Editing a minibinder against a bacterial DUF234 domain

The surface that the binder covered on this bacterial DUF234 domain-containing protein was formed mainly by helices and a loop between them. It was largely hydrophobic, with a few histidines and an arginine among the nonpolar side chains. The binder was a helical protein of 79 residues.

Target sequence: MPVIAPTWLRRDGRLDPERLLEAFVAFWRQHAEALLASTPYAEIAPHLVLMAFLHRVVNGRGRVEREVAIGSGRMDLLVEYGQDRLAMELKVWRPGDPDPKREGLAQLDGYLEGLGLDRGWLLIFDRRPGIARLRDRTTTEVALTPGGREVTVIRA

Starting binder: DRFKRYLKIFQEILKEEGFFDNREKYEEAFLDYLIFFFNNLDDGFDDGFDERFERFLRRLRRVDPRIYRVFRRFFDRLQ

This is the structural model for those sequences.
Amino acid sequence: MPVIAPTWLRRDGRLDPERLLEAFVAFWRQHAEALLASTPYAEIAPHLVLMAFLHRVVNGRGRVEREVAIGSGRMDLLVEYGQDRLAMELKVWRPGDPDPKREGLAQLDGYLEGLGLDRGWLLIFDRRPGIARLRDRTTTEVALTPGGREVTVIRA
Amino acid sequence: DRFKRYLKIFQEILKEEGFFDNREKYEEAFLDYLIFFFNNLDDGFDDGFDERFERFLRRLRRVDPRIYRVFRRFFDRLQ
């Protein structure tokens, strides 16, 4: 069986963040609702699904590190693939809570500075009732952190 | 639609085996399911799938006999 290069890699074999984002969004829209349904632990299921996706991405040739200590804080995830590193902060938006975007951007800003990285992902898992279906509400945008670093914000 | 059917079967087995009552065991088993399942999405569920599943089961038997029992039951239900 022929080996086909994954869509999230550049031609030189480096991780391509934009292609990875496209792959994640497509995956989430297609599968997340079913994967999150009927689980007894609904609040942690998005994290598990993301972890499994990232394991497939690195496919034994990289690492997915959890709860990474940076200064006095802990960043949720760091993906390492060859020379590439992608920092991720995860937030759950619960009913009655304010939008976690501002807090998440501030936290990720400090983590990016501590790691010497220019970019990262902020994932906001929206658990409020009565909004659109998961597949219809998955969005992405680019935002600036307080320190002027570009972050991809994913609402899922 | 096979994806949804398989997921439902696996969750029922987890419930029957008492994993719904233990968050840590549920997380371990469900993550293993997701990782195994996603790693096999590209290859599909052809004749090679059964062989790959049996190899996974052999490894799992050595590592975690309780989770192995869940996956063994799952595989048997798919037959």
């Amino acid at each position: 069986m022929p080996v086909i290069a994954p869509t999230w890699l550049r031609r030189d074999g480096r991780l391509d963040p934009e292609r990875l984002l496209e792959a994640f969004v497509a995956f989430w829209r297609q599968h997340a609702e079913a994967l999150l349904a009927s689980t007894p632990y609904a609040e942690i299921a998005p994290h598990l699904v993301l972890m499994a996706f990232l394991h497939r991405v690195v496919n034994g040739r990289g690492r997915v590190e959890r709860e990474v200590a940076i200064g006095s804080g802990r960043m949720d995830l760091l993906v390492e693939y060859g020379q590439d590193r992608l920092a991720m902060e995860l937030k759950v938006w619960r009913p009655g809570d304010p939008d976690p975007k501002r807090e998440g951007l501030a936290q990720l800003d400090g983590y990016l500075e501590g790691l010497g990285l220019d970019r990262g992902w902020l994932l906001i898992f929206d658990r409020r009732p009565g909004i659109a279906r998961l597949r219809d509400r998955t969005t992405t945008e680019v935002a600036l952190t307080p320190g002027g670093r570009e972050v991809t914000v994913i609402r899922a | 639609d096979r994806f949804k059917r398989y997921l439902k079967i696996f969750q029922e087995i987890l419930k029957e085996e008492g994993f719904f009552d233990n968050r840590e065991k549920y997380e371990e088993a469900f993550l293993d399911y997701l990782i195994f399942f996603f790693n096999n999405l590209d290859d599909g569920f052809d004749d090679g799938f059964d062989e790959r599943f049996e190899r996974f089961l052999r490894r799992l038997r050595r590592v975690d006999p309780r989770i192995y029992r869940v996956f063994r039951r799952f595989f048997d239900r798919l037959q």

Nothing was measured in the laboratory; every structure and outcome here is a computed prediction. Each step edited the current lead, initially the starting binder, and was compared with it. Edited residues always belong to the binder, and the residues they touched belong to the target.

Step 1. In the binder's second helix, aspartate went in place of Glu27 and phenylalanine in place of Ile35. Glu27 had rested on the target's Ile44 and Leu48, and Ile35 on its Ala52 and His55. The pair was predicted to destabilize the complex greatly and was dropped. No reliable binding arrangement emerged. Aspartate may have been too short, or the ring too bulky.

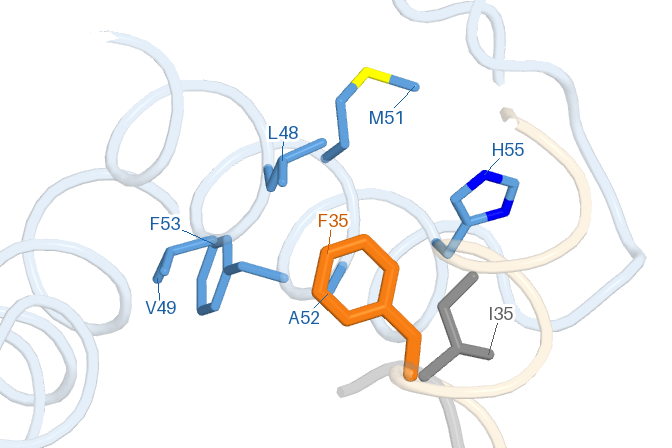
Phenylalanine in place of Ile35, overlaid on the earlier pose near Ala52 and His55, with the old side chain gray, the new one orange and target residues blue. Here and below, any dashes link polar atoms that lie close in one sampled model; the text goes by what most predictions agree on, which may be fewer bonds.

Step 2. Methionine was tried in place of Phe38, a second-helix residue that lay against the target's Phe27, Leu35 and Ala52 and shared a backbone hydrogen bond with Arg56. Predicted stability was about the same, so the lead stood. Methionine touched Phe27, Ala52 and Arg56 but not Leu35, and the binder's Phe3 and Leu34 lost His31 and Ala52, respectively. A flexible nonpolar chain could apparently substitute for the ring.

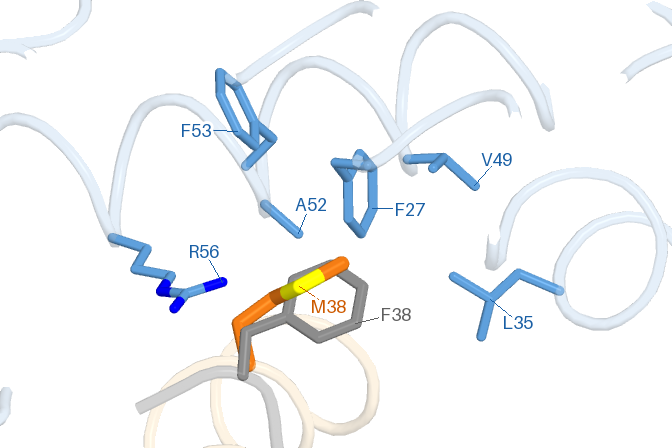
Methionine in place of Phe38, with target Phe27, Leu35, Ala52 and Arg56.

Step 3. This step put tryptophan in place of Phe20, glycine in place of Asp21 and methionine in place of Leu31. From the binder's loop, Phe20 had met the target's Pro40 and made a backbone hydrogen bond to Tyr41, which Asp21 only grazed. Leu31, in the second helix, had covered Met51 and Ala52. The edits were predicted to destabilize the complex and were discarded. The loop contacts persisted, and Met31 also reached Leu48 as the binder's Leu34 lost it, perhaps trading away better packing.

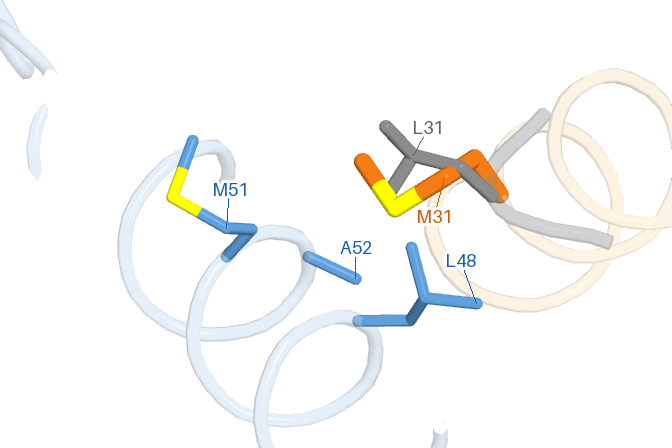
Methionine in place of Leu31, with target Leu48, Met51 and Ala52.

Step 4. Isoleucine in place of Leu7 came with methionine in place of Arg23 and serine in place of Phe38. Leu7, in the first helix, had touched the target's Leu35. Arg23, in the second, had leaned on Tyr41 and Ile44, with a backbone hydrogen bond to Tyr41, while Phe38 occupied the site by Phe27. A large destabilization was predicted, and the lead stayed. The model could not place this variant with confidence. Small, polar serine would leave hydrophobic surface uncovered, though the other edits may have contributed.

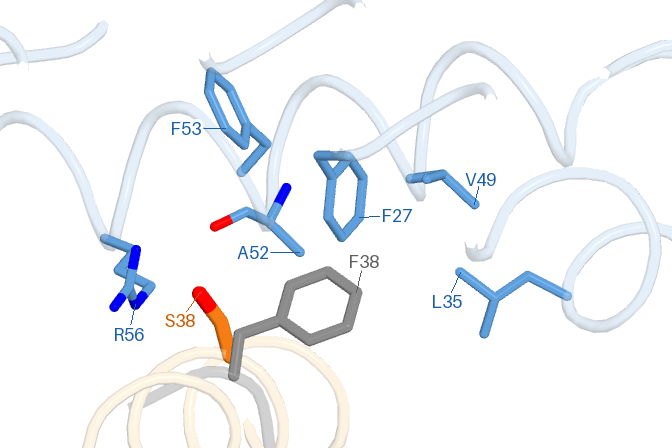
Serine in place of Phe38, overlaid on the earlier pose by target Phe27, Leu35 and Ala52.

Step 5. The edits were valine in place of Phe19, asparagine in place of Asp21 and isoleucine in place of Leu31. The loop's Phe19 had no lasting target contact, Asp21 brushed Tyr41, and Leu31 sat on Met51 and Ala52. Together they were predicted to destabilize the complex severely, and none was kept. Docking became uncertain. Isoleucine branches nearer the backbone than leucine and may have fitted poorly, or the loop may have changed shape.

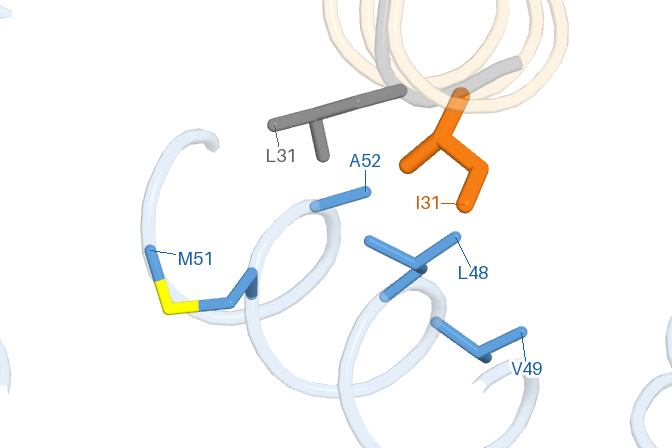
Isoleucine in place of Leu31, overlaid on the earlier pose by target Met51 and Ala52.

Step 6. Proline went in place of Phe19, the loop residue with no regular partner on the target. This alone was predicted to destabilize the complex greatly, leaving the lead as it was. No dependable pose was found, and direct contacts did not explain why. Since valine here also appeared in a failed variant, the ring may have supported the binder's own fold; proline additionally restricts the backbone.

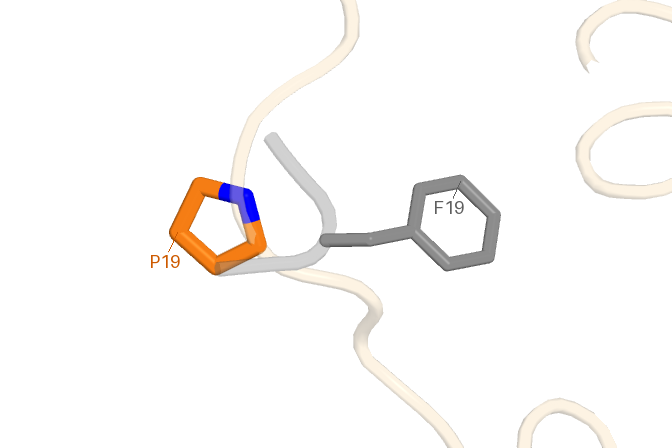
Proline in place of Phe19, overlaid on the earlier pose, with no target residue close enough to draw.

Step 7. Glutamine was put in place of Arg23, the neighbor of the target's Tyr41 and Ile44, and phenylalanine in place of Leu34. From the second helix, Leu34 had nestled among the target's Leu35, Leu48, Val49 and Ala52. The prediction was a strong destabilization, so both were set aside. The variant had no trustworthy placement. A rigid ring may have crowded this site, although the loss of arginine could also have mattered.

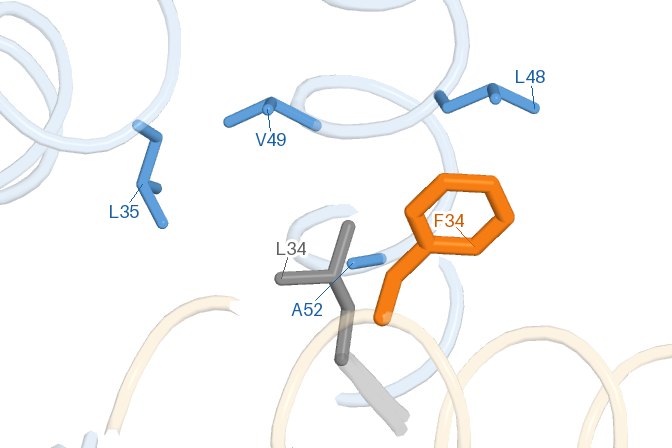
Phenylalanine in place of Leu34, with target Leu35, Leu48, Val49 and Ala52.

Step 8. This variant carried leucine in place of Phe3, glutamate in place of Leu7 and phenylalanine in place of Glu27. Phe3, in the first helix, had contacted the target's His31 and Leu35; Leu7 had shared Leu35; and Glu27 had lain along Ile44 and Leu48. The complex was predicted to be heavily destabilized, and the edits were abandoned. Its geometry was left unresolved. A charge against the target's Leu35 was a plausible cause, since burying a carboxylate without a partner is costly.

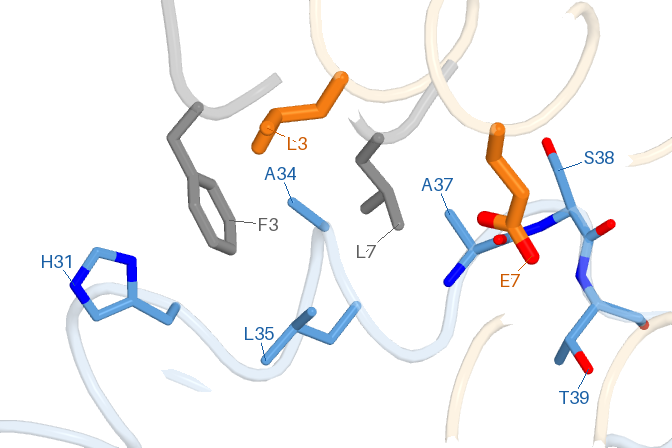
Leucine in place of Phe3 and glutamate in place of Leu7, overlaid on the earlier pose by target His31, Ala34 and Leu35.

Step 9. Lysine went in place of Glu28, a second-helix residue without consistent target contact. The charge reversal was predicted to stabilize the complex, and this variant became the current lead. Lys28 also stayed clear of the target, but the binder's Phe38 gained Val49 and Phe53 while its Phe3 lost His31. The benefit was probably indirect, perhaps through charge balance or a small shift of the helix.

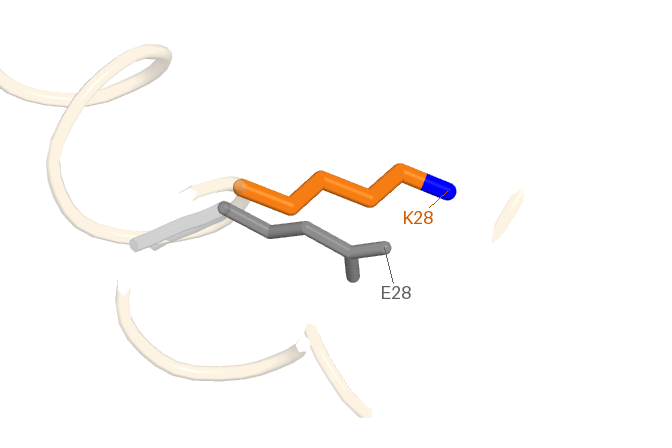
Lysine in place of Glu28, with no target residue near enough to show.

Step 10. Tyrosine was tested in place of Phe38, which now touched the target's Phe27, Leu35, Val49, Ala52, Phe53 and Arg56. The added hydroxyl was predicted to destabilize the complex sharply and was not retained. Tyr38 made a backbone hydrogen bond with Arg56 but lost Leu35 and Val49, although the binder's Leu34 picked up Leu35. Given that methionine was tolerated, this site seemed to accept different nonpolar shapes more readily than a polar tip.

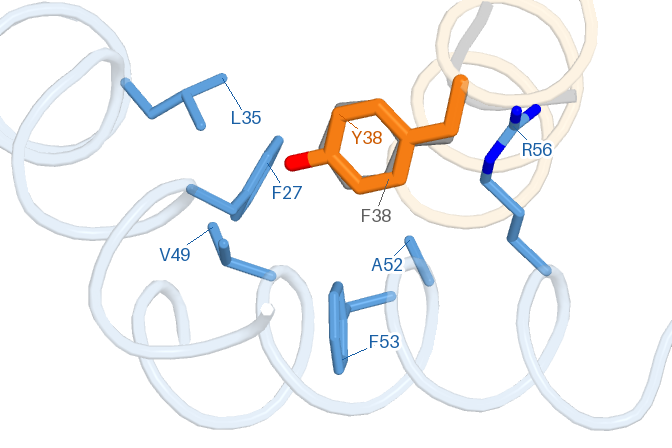
Tyrosine in place of Phe38, with target Phe27, Leu35, Val49, Phe53 and Arg56.

Step 11. Alanine was put in place of Leu34, which in the current lead pressed on the target's Leu48, Val49 and Ala52. A large predicted destabilization ruled it out. The binder no longer had a credible position on the target. Trimming leucine to a methyl group probably left a central cavity; taken with step 7, this suggested a site sensitive to size.

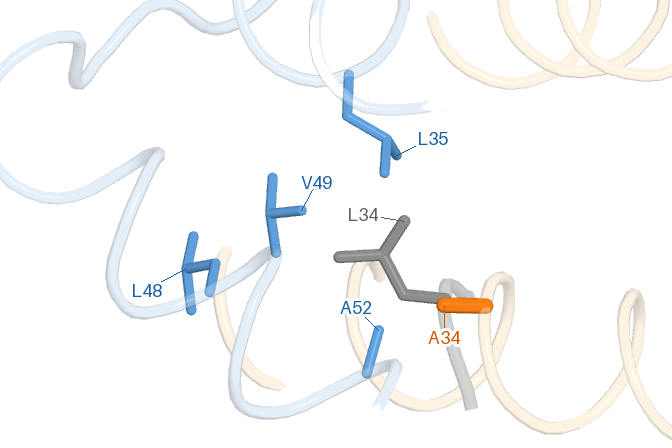
Alanine in place of Leu34, with target Leu35, Leu48, Val49 and Ala52.

Step 12. Leucine in place of Phe3 was combined with phenylalanine in place of Tyr26 and tyrosine in place of Leu31. Phe3 had touched the target's Leu35, and Leu31 its Met51 and Ala52. Tyr26, in the second helix, had hydrogen-bonded to Thr39 and rested on Pro40 and Tyr41. The combination was predicted to destabilize the complex, so the lead held. Leu3 added His31 and Ala34, and Tyr31 kept its predecessor's partners. Phe26 lost the hydrogen bond, while the binder's Phe38 lost Val49 and its Leu34 gained Leu35. The missing bond or the bulk at position 31 may have been responsible.

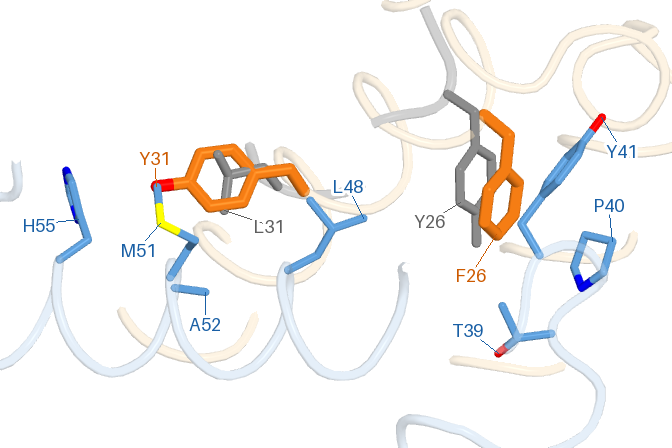
Tyrosine in place of Leu31 and phenylalanine in place of Tyr26, with target Thr39, Pro40, Tyr41, Met51 and Ala52.

Step 13. Valine went in place of Leu7, which touched the target's Leu35, and tryptophan in place of Tyr26, the partner of Thr39, Pro40 and Tyr41. These edits were predicted to stabilize the complex, and both passed into the current lead. Val7 kept Leu35. Trp26 gave up the Thr39 hydrogen bond but extended from Pro40 and Tyr41 to Ala45 and Leu48. The binder's Phe3 regained His31, and its Leu34 regained Leu35. Wider burial by the larger ring may have outweighed the lost bond, though neither edit was tested alone.

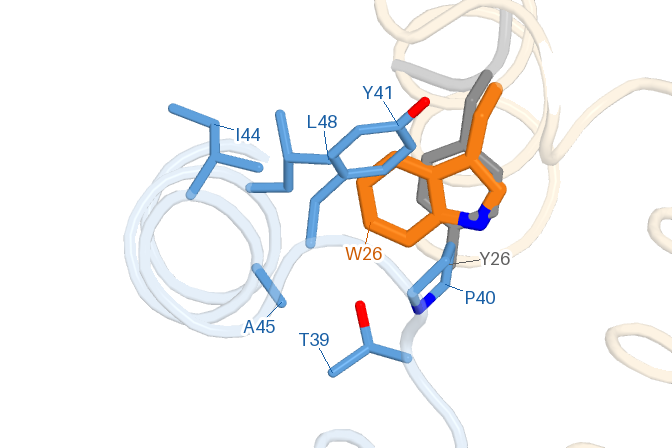
Tryptophan in place of Tyr26, with target Pro40, Tyr41, Ala45 and Leu48.

Step 14. The edits were tyrosine in place of Phe20, beside the target's Pro40 and Tyr41, and glutamine in place of Asn39, which skimmed Arg56 from the second helix. They were predicted to leave stability essentially unchanged and were not adopted. Both new residues repeated the old contacts, while the binder's Leu34 lost Leu35. Neither the hydroxyl nor the longer amide seemed to find a new partner.

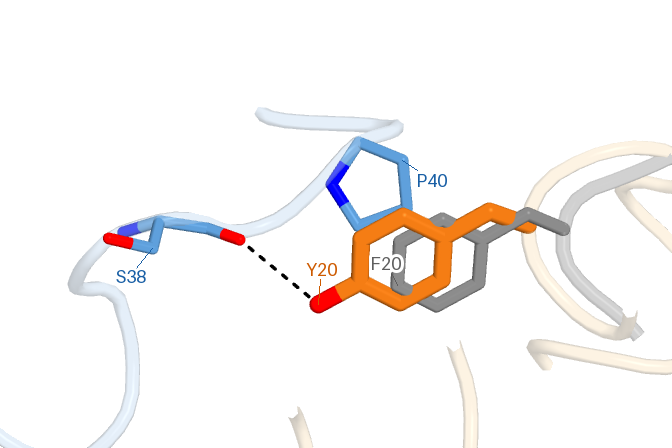
Tyrosine in place of Phe20, with target Ser38 and Pro40.

Step 15. Arginine was tried in place of Glu54, a third-helix residue with no persistent target contact. Little changed in predicted stability, and the current lead remained. Arg54 made no lasting contact either. Evidently the gain at position 28 did not extend to every added positive charge.

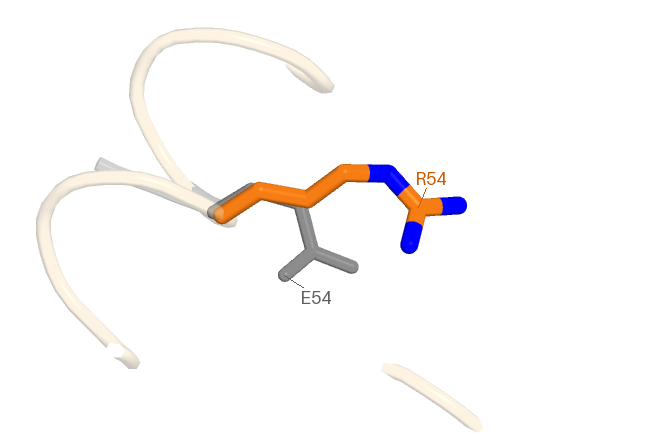
Arginine in place of Glu54, with no target residue within drawing range.

Step 16. Serine went in place of Phe3, histidine in place of Phe20 and leucine in place of Ile35. The old residues had met, in turn, the target's His31 and Leu35, its Pro40 and Tyr41, and its Ala52 and His55. The set was predicted to destabilize the complex drastically and was rejected. No convincing pose remained. Making positions 3 and 20 more polar may have weakened hydrophobic packing, but the change at 35 could not be cleared of blame.

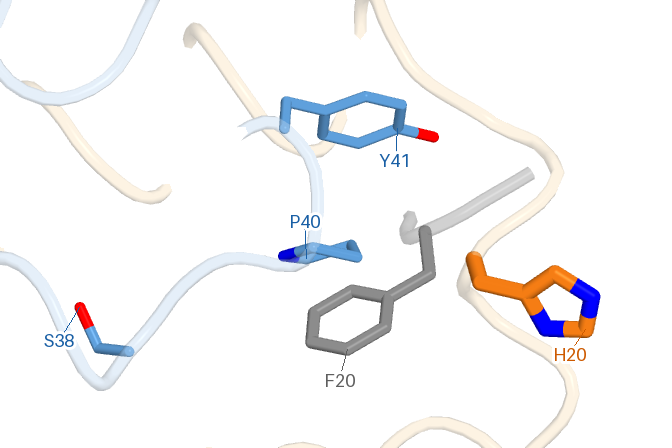
Histidine in place of Phe20, overlaid on the earlier pose by target Ser38, Pro40 and Tyr41.

Step 17. Asparagine in place of Arg23 was paired with methionine in place of Leu41. Arg23 had lain against the target's Tyr41 and made a backbone hydrogen bond to it; Leu41, in the second helix, had no stable contact. The predicted destabilization was large, and neither edit went forward. The binding mode became uncertain. Every variant lacking Arg23 had fared badly, suggesting that its length and charged tip mattered, but each carried other edits too.

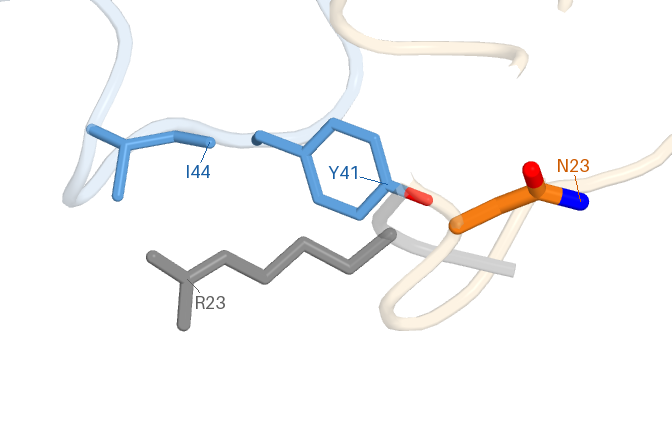
Asparagine in place of Arg23, with target Tyr41 and Ile44.

Step 18. This step brought leucine in place of Phe3, isoleucine in place of Phe38 and glutamate in place of Val63. Phe3 had touched the target's His31 and Leu35. Phe38 had contacted Phe27, Leu35, Ala52 and Phe53, with a backbone hydrogen bond to Arg56, and the third helix's Val63 had no regular partner. The trio was predicted to stabilize the complex and gave the new current lead. Leu3 added Ala34; Ile38 sat against Phe27, Leu35, Ala52 and Arg56; and Glu63 stayed off the interface. The binder's Lys4 gained Ala37 and its Leu41 gained His31, while its Leu34 lost Ala52. Smaller nonpolar side chains may have let the helices settle closer, but no single edit could be credited, and Leu3 had also appeared in losing variants.

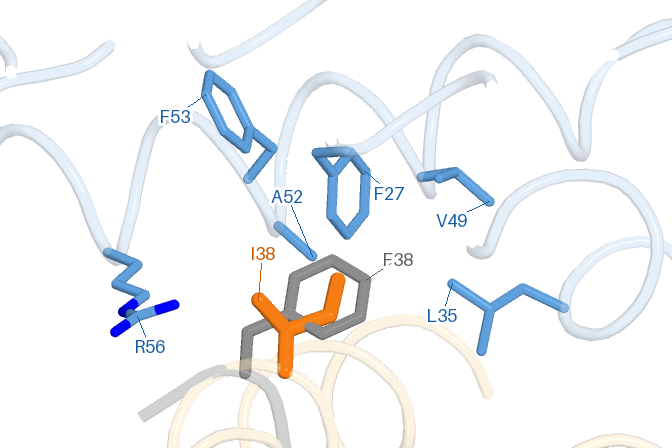
Isoleucine in place of Phe38, with target Phe27, Leu35, Ala52 and Arg56.

Step 19. Glycine was put in place of Asp21, at the fringe of the target's Tyr41. The complex was predicted to be neither stabilized nor destabilized appreciably, so aspartate stayed. Gly21 made the same glancing contact. This side chain seemed dispensable, hinting that the loss in step 3 came from the other edits, although the lead had since changed.

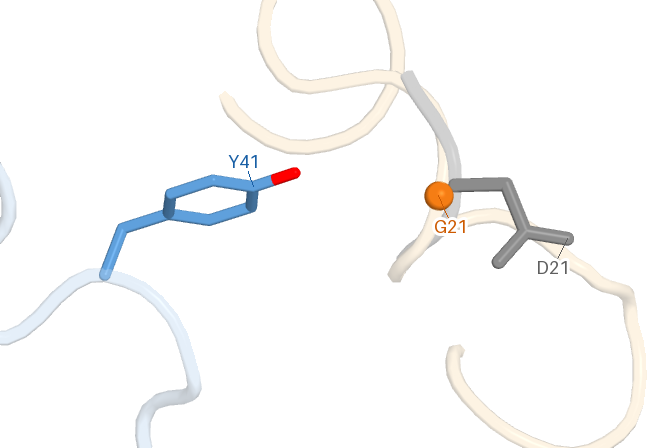
Glycine in place of Asp21, with target Tyr41.

The best design overall came from step 18 and carried Leu3, Val7, Trp26, Lys28, Ile38 and Glu63. Its interface was modelled with confidence, and its complex was predicted to be far more stable than the starting one.

Final binder: DRLKRYVKIFQEILKEEGFFDNREKWEKAFLDYLIFFINNLDDGFDDGFDERFERFLRRLRREDPRIYRVFRRFFDRLQ

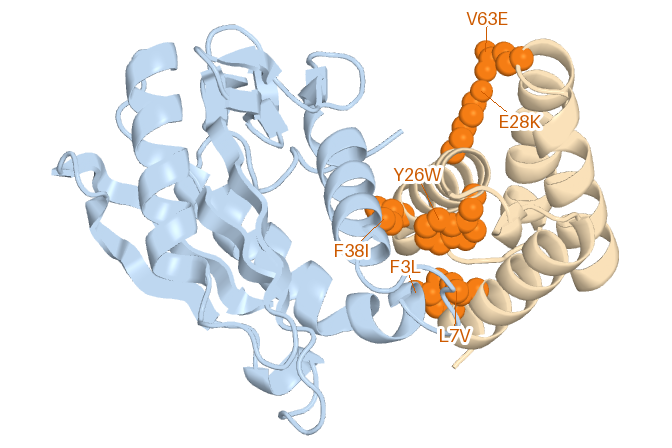
The whole final complex, with the target pale blue, the binder pale orange and side chains that differ from the start as orange spheres.

Against this target, the predictions favored a nonpolar face centered on the binder's second helix. Position 34 suited leucine, against the target's Leu35, Leu48 and Val49, and position 38 suited a hydrophobic side chain without a hydroxyl, beside Phe27 and Ala52. The binder's Leu31 and Ile35 continued that face over Met51, Ala52 and His55, and its Leu3 and Val7 covered the target's Leu35 from the first helix.

Around the target's Pro40 and Tyr41, the favored design had a large aromatic at position 26, phenylalanine at 20 (with tyrosine tolerated) and arginine at 23. Elsewhere, the binder's Asp42 kept a salt bridge to the target's Arg56, though it was never edited. Away from direct contact, lysine was preferred to glutamate at 28. The clearest things to avoid were alanine at 34, tyrosine at 38 and proline at 19. Combined edits also argued, less firmly, against polar residues at 3 and 7 and against replacing Arg23, Glu27, Leu31 or Ile35.